An arginine on an exposed strand of the target offers a binder two things at once: a long aliphatic stem to pack against and a charged tip to pair with. The target is a type III secretion system effector protein from Enterobacterales, possibly a single domain of it, and the binder is a 93-residue miniprotein. Every structure and outcome here is computed, and none has been confirmed by experiment.

Target sequence: MKDAYESVRKTKHGKEMIDKLESSNHTYIFREPRKGMEHTCYDPTEFIFYIEKDSDHTSCQSQGKDKACKMTPTPLSVVIAHEMGHAMGEKDDDPGHMNNVKKYENPVRKEMGIPDRMKY

Starting binder: QLYEVFTVNQDVLRPTSELMQDPENPMELEVLRKGDRLIIILRKGGEEVLFDQTSINANVEDIVRKVEGIDEEERERLRRALEEVLRELRRQQ

Computed backbone of the complex, before any changes:
Amino acid sequence: MKDAYESVRKTKHGKEMIDKLESSNHTYIFREPRKGMEHTCYDPTEFIFYIEKDSDHTSCQSQGKDKACKMTPTPLSVVIAHEMGHAMGEKDDDPGHMNNVKKYENPVRKEMGIPDRMKY
Amino acid sequence: QLYEVFTVNQDVLRPTSELMQDPENPMELEVLRKGDRLIIILRKGGEEVLFDQTSINANVEDIVRKVEGIDEEERERLRRALEEVLRELRRQQ
């Protein structure tokens, strides 16, 4: 998990998010989900990123123009970048829930040479 | 690694082996620090029985009281381990 976090720091967009976390008065925590918790998420009241490090994360990844996106394994670094976008203020309350993906996840994907995520 | 927790900019401190040396009832205590803020994690048999966000100035009894699923001997071992950890952290300030 920490190695994936440090991979996000190597990107410009990822470093901008991490610099905000590190300069904050809040203590941000990355941890595995609690027993009985079934998904990766961000808790904004406790500042906890719950990350399923051993789960088969997937997302619908671009296959280029005029092709439907394909459900593809998501690197843990990209999962972490998405959740940090929630800490930056994107709560998935927009229609289609793509604001976080477009603003925080896809820029990190692009710097890592990973095709864009096309759907939430 | 099957279980992983970290904070942004952390120091890690672990107590004496007394809590950890019962092979029939192993317990793992981790204390993560950022400044005067602490995260205290206790596992019993690989199961999390405490995850507490607190401070270096916390009352040990307030932390120990939060733990469920441990007996009085285990609770006393935890109390002594936390006192040692907090004493060491406070000495370093």

That arginine is the target's Arg31. The binder's N-terminal loop runs alongside it, pairing backbone with the target's Tyr28 and Phe30, while three binder strands contribute further side chains. Each round mutates the running best, initially the starting binder.

## Round 1: positions 2 and 51

With isoleucine in place of Leu2 and glutamine in place of Phe51, the binder is predicted to hold the target less firmly. Leu2, in the N-terminal loop, only grazes the target, whereas Phe51, on the third strand, rests on the target's Ile29 and Arg31. The variant has no reliable placement, plausibly because a polar amide covers that surface poorly. Both mutations are dropped.

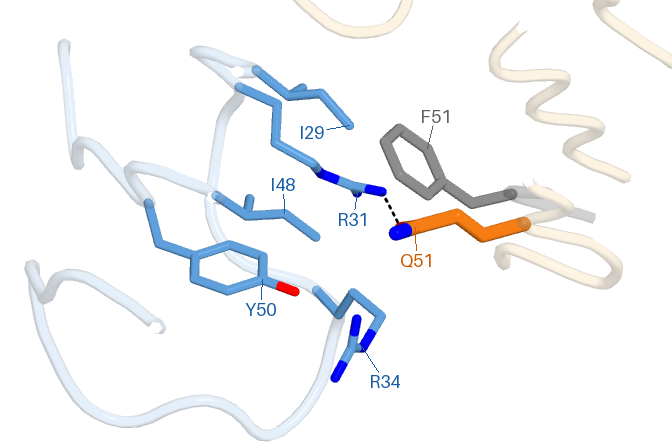
Glutamine (new, orange) in place of Phe51 (old, gray), with target residues in blue, including Ile29 and Arg31. Each close-up shows one of several predicted models, with close polar atoms joined by dashes; the text goes by what most predictions agree on, which may be fewer bonds.

## Round 2: positions 5 and 47

Threonine in place of Val5 and asparagine in place of Glu47 bring a predicted loss in complex formation. Val5, in the loop, leans on the target's Arg31, and third-strand Glu47 forms a salt bridge with its Lys35. No dependable complex emerges. Threonine keeps valine's shape, so the missing charge is the likelier cause. Neither mutation is kept.

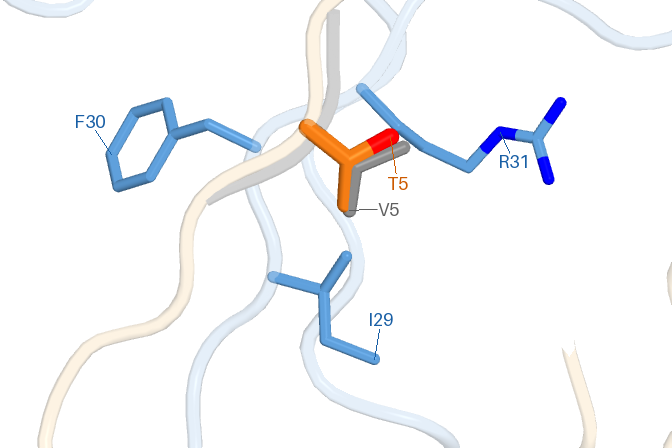
Threonine in place of Val5, beside the target's Ile29, Phe30 and Arg31.

## Round 3: positions 8 and 37

For isoleucine in place of Val8 and histidine in place of Arg37, the computed verdict is better. Val8, in the loop, sits among the target's Tyr5, Glu22, Tyr28 and Phe30. Isoleucine reaches Leu21 as well, although the Tyr28 contacts lapse in this model. On the second strand, His37 packs against the target's Thr27 where arginine made a hydrogen bond, and the binder's Lys34 loses its bond to the target's His26 backbone. Fuller hydrophobic packing may outweigh these losses. Both mutations enter the running best.

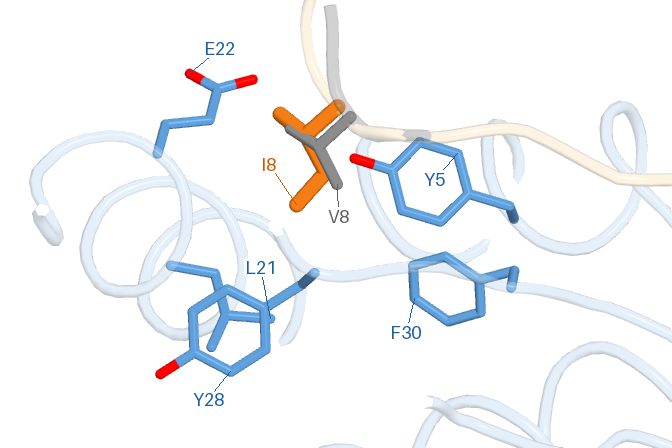
Isoleucine in place of Val8, among the target's Tyr5, Leu21, Glu22, Tyr28 and Phe30.

## Round 4: positions 6 and 51

Relative to the running best, leucine in place of both Phe6 and Phe51 greatly weakens the predicted association. Phe6, in the loop, lies against the target's Met1, Lys2, Tyr5 and Phe30, while Phe51 covers its Ile29, Arg31 and Arg34. The variant finds no convincing position. Leucine is hydrophobic too, so ring size or flatness may matter at one or both sites. The phenylalanines stay.

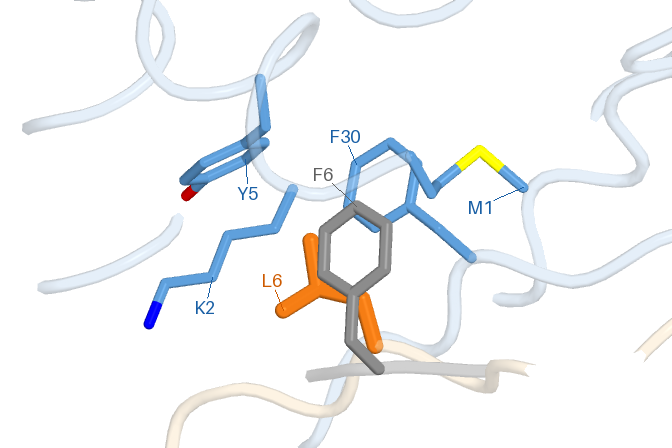
Leucine in place of Phe6, near the target's Met1, Lys2, Tyr5 and Phe30.

## Round 5: positions 7 and 34

For the variant with leucine in place of Thr7 and arginine in place of Lys34, the predicted affinity improves. In the loop, Thr7 touches only the target's Thr27; leucine extends to Ile29. On the first strand, Lys34 merely packs against that same Thr27, whereas arginine also hydrogen-bonds to it and to the target's backbone at Glu22, Ser24 and His26. A guanidinium group, with several donors, suits such a cluster of acceptors. The binder's His37 gains a bond to Thr27 too. Both mutations are carried forward, their separate contributions unknown.

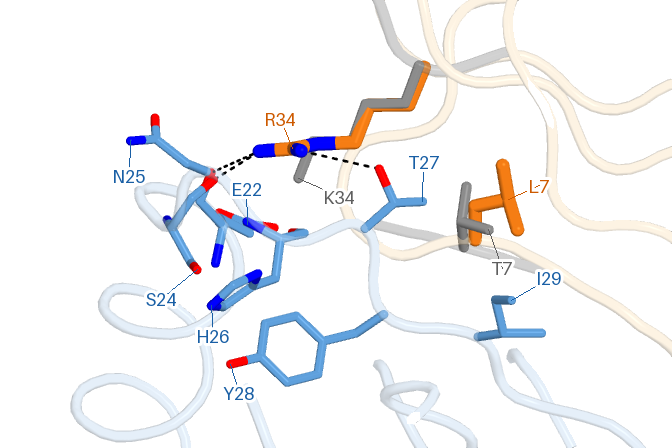
Arginine in place of Lys34 and leucine in place of Thr7, with the target's Glu22, Ser24, His26, Thr27 and Ile29.

## Round 6: positions 5 and 53

With threonine in place of Val5 and histidine in place of Gln53, the modelled binder holds the target far less firmly. Val5 rests on the target's Arg31, and third-strand Gln53 packs on its Ile29 while hydrogen-bonding to its Glu46. No trustworthy arrangement is found. A shorter, stiffer histidine may be unable to do both of glutamine's jobs. The pair is discarded.

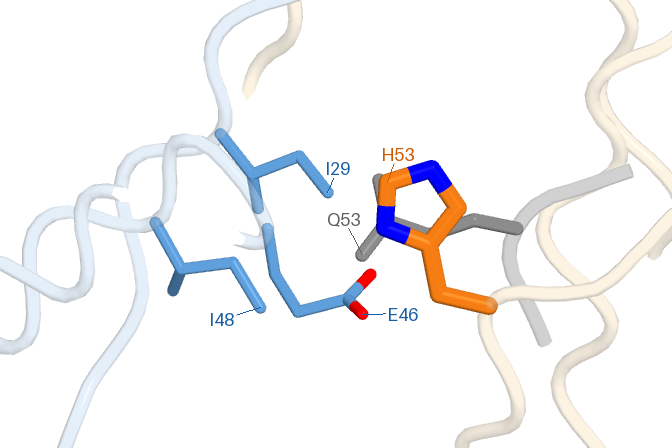
Histidine in place of Gln53, near the target's Ile29, Glu46 and Ile48.

## Round 7: positions 7 and 48

Phenylalanine in place of Leu7 and histidine in place of Glu48 produce a large computed loss. Leu7 fits against the target's Thr27 and Ile29, and third-strand Glu48 forms salt bridges with its Arg31 and Arg34. The variant's placement is uncertain. Added bulk, lost charge or both could be responsible, and the running best stands.

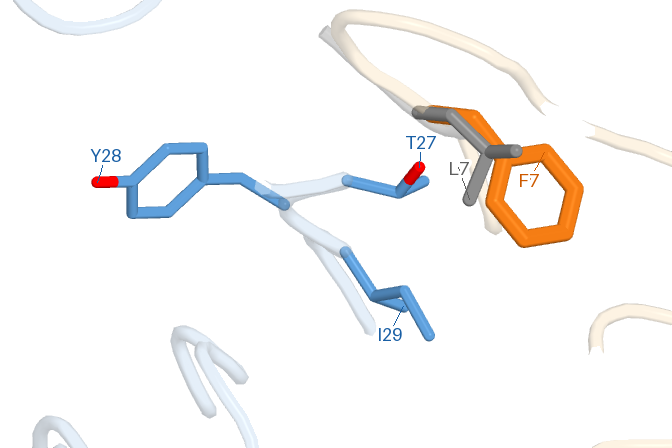
Phenylalanine in place of Leu7, beside the target's Thr27, Tyr28 and Ile29.

## Round 8: positions 6 and 51

For leucine in place of Phe6 and glutamine in place of Phe51, the prediction is far worse. The rings that cover the target's Tyr5 and Phe30 at one site and its Ile29 and Arg31 at the other are gone, and again no reliable complex forms. Neither a hydrophobic nor a polar replacement at 51 appears to work alongside Leu6. Both mutations are set aside.

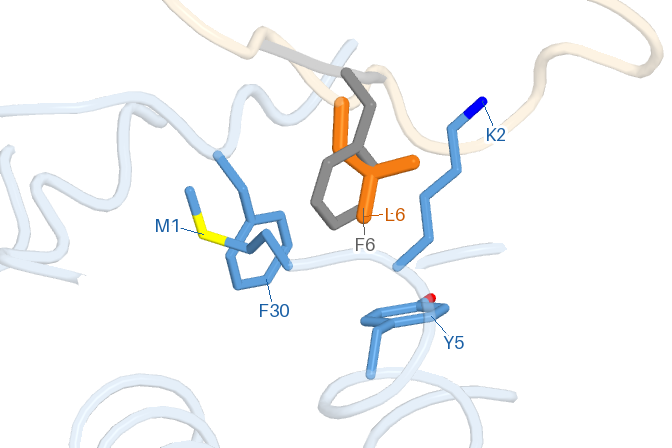
Leucine in place of Phe6, with the target's Met1, Lys2, Tyr5 and Phe30.

## Round 9: positions 39 and 51

Relative to the running best, valine in place of Ile39 and tyrosine in place of Phe51 sharply weaken the modelled association. On the second strand, valine still touches the target's Ile29. Tyrosine keeps the target's Arg31 and Arg34 but trades Ile29 for Ile48, and the binder's His37 loses its bond to the target's Thr27. A smaller side chain and a displaced ring may together leave Ile29 poorly covered. Neither is retained.

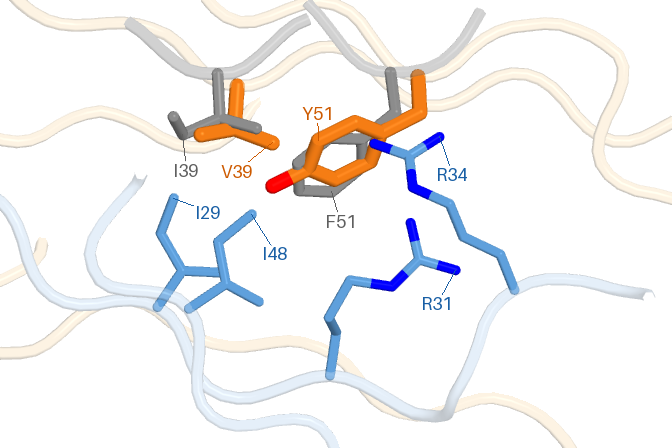
Tyrosine in place of Phe51 and valine in place of Ile39, around the target's Ile29, Arg31, Arg34 and Ile48.

## Round 10: positions 2 and 7

With phenylalanine in place of both Leu2 and Leu7, the expected affinity declines steeply. Position 2 still only brushes the target's Glu32 and Lys53, and position 7 still meets its Thr27 and Ile29. The binder's Glu4 loses a backbone hydrogen bond to the target's Glu32. These contacts hardly explain so large a drop, though Phe7 is shared with round 7 and may be too bulky. The leucines remain.

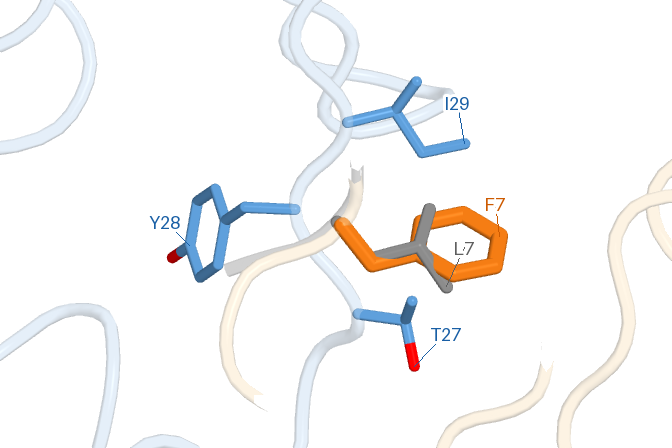
Phenylalanine in place of Leu7, with the target's Thr27, Tyr28 and Ile29.

## Round 11: positions 2 and 34

With alanine in place of Leu2 and leucine in place of Arg34, the binder is predicted to grip the target much less firmly. Position 2 has little contact to lose. Leu34, however, scarcely reaches the target's Thr27 and has no side-chain donors, so arginine's whole hydrogen-bond network disappears, probably the main cost. The binder's Glu4 and His37 also lose hydrogen bonds. The pair is dropped.

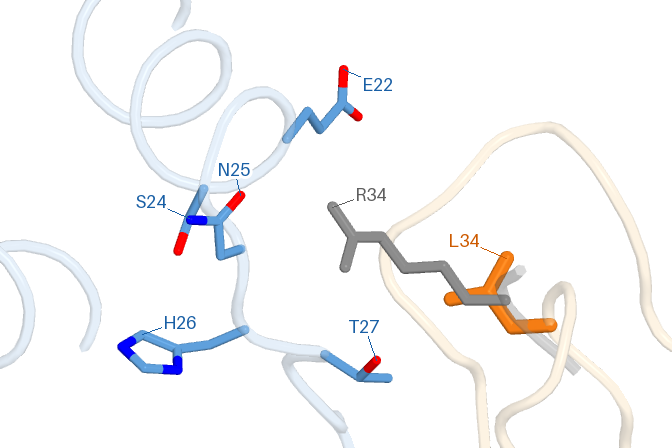
Leucine in place of the binder's Arg34, facing the target's Glu22, Ser24, His26 and Thr27.

## Round 12: positions 5 and 12

Threonine in place of Val5 and glutamate in place of Val12 yield a large predicted gain. Threonine packs on the target's Arg31 as valine does, and loop position 12 makes no lasting target contact before or after, so the contacts do not explain the gain. Both mutations join the running best. Since Thr5 is tolerated here, the losses in rounds 2 and 6 more likely stem from its partner mutations.

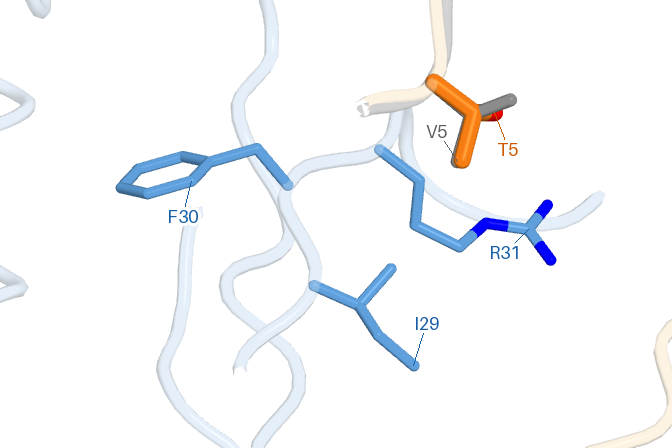
Threonine in place of Val5, with the target's Ile29, Phe30 and Arg31.

## Round 13: positions 4 and 47

For lysine in place of Glu4 and aspartate in place of Glu47, the computed result is worse. Glu4, in the loop, hydrogen-bonds to the target's backbone at Met1 and Lys2 and pairs with its Lys53; lysine, oppositely charged, only skims the surface. Asp47 loses the salt bridge to the target's Lys35, perhaps for lack of reach. The binder's Arg34 also shifts one bond from the target's Glu22 to Asn25. Both glutamates stay.

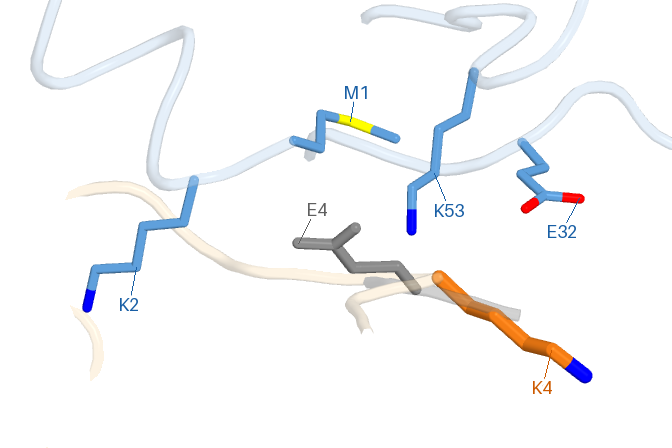
Lysine in place of Glu4, near the target's Met1, Lys2, Glu32 and Lys53.

## Round 14: positions 9 and 21

Relative to the running best, aspartate in place of Asn9 and glutamate in place of Gln21 leave the predicted association essentially unaltered. Asn9, in the loop, packs on the target's Glu22 and hydrogen-bonds to its backbone. Aspartate keeps the packing but loses the bond and brings like charges together. Loop position 21 has no persistent target contact in either form. Neither mutation is adopted.

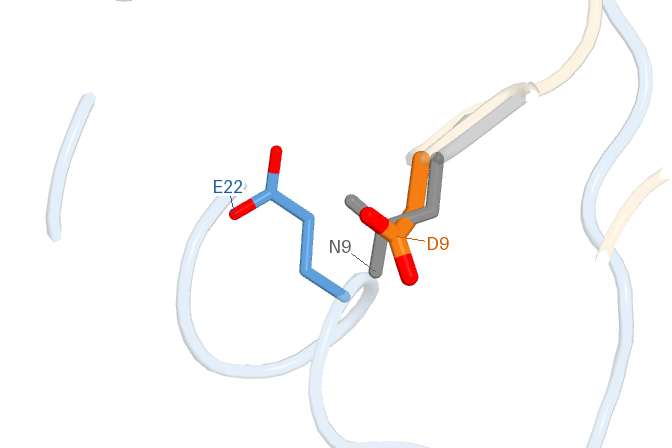
Aspartate in place of Asn9, beside the target's Glu22.

## Round 15: positions 9 and 20

For the variant with aspartate in place of Asn9 and glycine in place of Met20, the modelled affinity holds about steady. Asp9 again exchanges a hydrogen bond for a close approach to the charge of the target's Glu22, and loop position 20 makes no steady contact either way. Two neutral results suggest that the bond from Asn9 contributes little. The running best is unchanged.

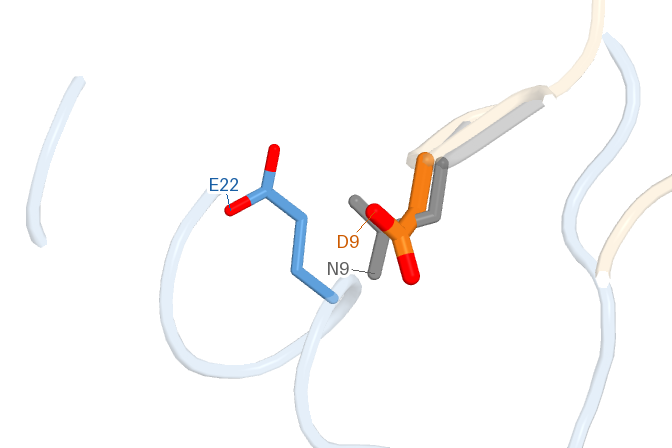
Aspartate in place of Asn9, with the target's Glu22.

## Round 16: positions 47 and 48

With aspartate in place of Glu47 and arginine in place of Glu48, the computed hold on the target is far weaker. The glutamates pair with the target's Lys35 and Arg31, respectively, and the variant has no credible placement. Shortening one acid and reversing the other's charge probably turns attraction to this basic patch into repulsion. Both mutations are discarded.

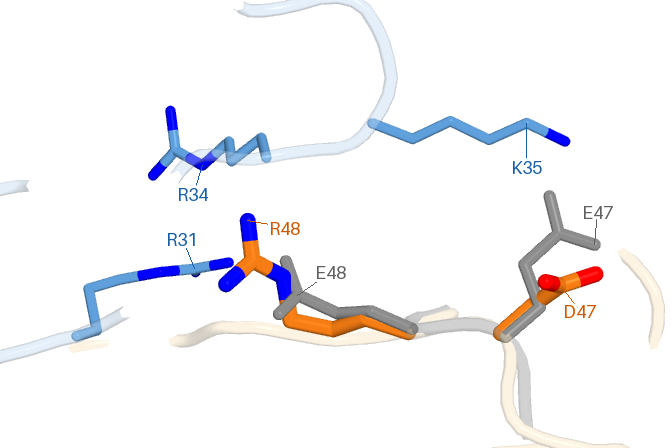
Arginine in place of Glu48 and aspartate in place of Glu47, overlaid on the earlier design's pose near the target's Arg31, Arg34 and Lys35.

## What the target wants

The best design overall comes from round 12. It carries Thr5, Leu7, Ile8, Glu12, Arg34 and His37, and is predicted to bind far better than the start, with a confidently modelled interface.

Final binder: QLYETFLINQDELRPTSELMQDPENPMELEVLRRGDHLIIILRKGGEEVLFDQTSINANVEDIVRKVEGIDEEERERLRRALEEVLRELRRQQ

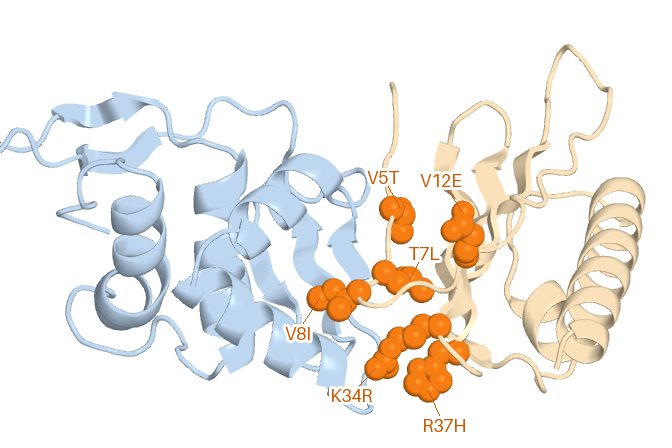
The final complex, with the target pale blue, the binder pale orange and side chains that differ from the start as orange spheres.

Because mutations come in pairs, individual preferences remain inferences. The predictions favor a binder loop whose backbone pairs with the target's Tyr28 and Phe30, with phenylalanine at 6 and isoleucine at 8 packing around its Tyr5 and Phe30. They favor covering the target's Ile29 with Leu7, Ile39, Phe51 and Gln53. Polar anchors complete the interface: arginine at 34 for the target's backbone from Glu22 to His26, histidine at 37 for its Thr27, and glutamates at 4, 47 and 48 for its Lys53, Lys35 and Arg31. Thr5 with Glu12 is also favored, for reasons the contacts do not reveal, while positions 9, 20 and 21 appear tolerant.

The predictions argue against replacing either interface phenylalanine, even with tyrosine at 51, and against an aromatic ring at 7, leucine at 34, histidine at 53, or shortening, neutralizing or reversing the acids that face the target's basic residues.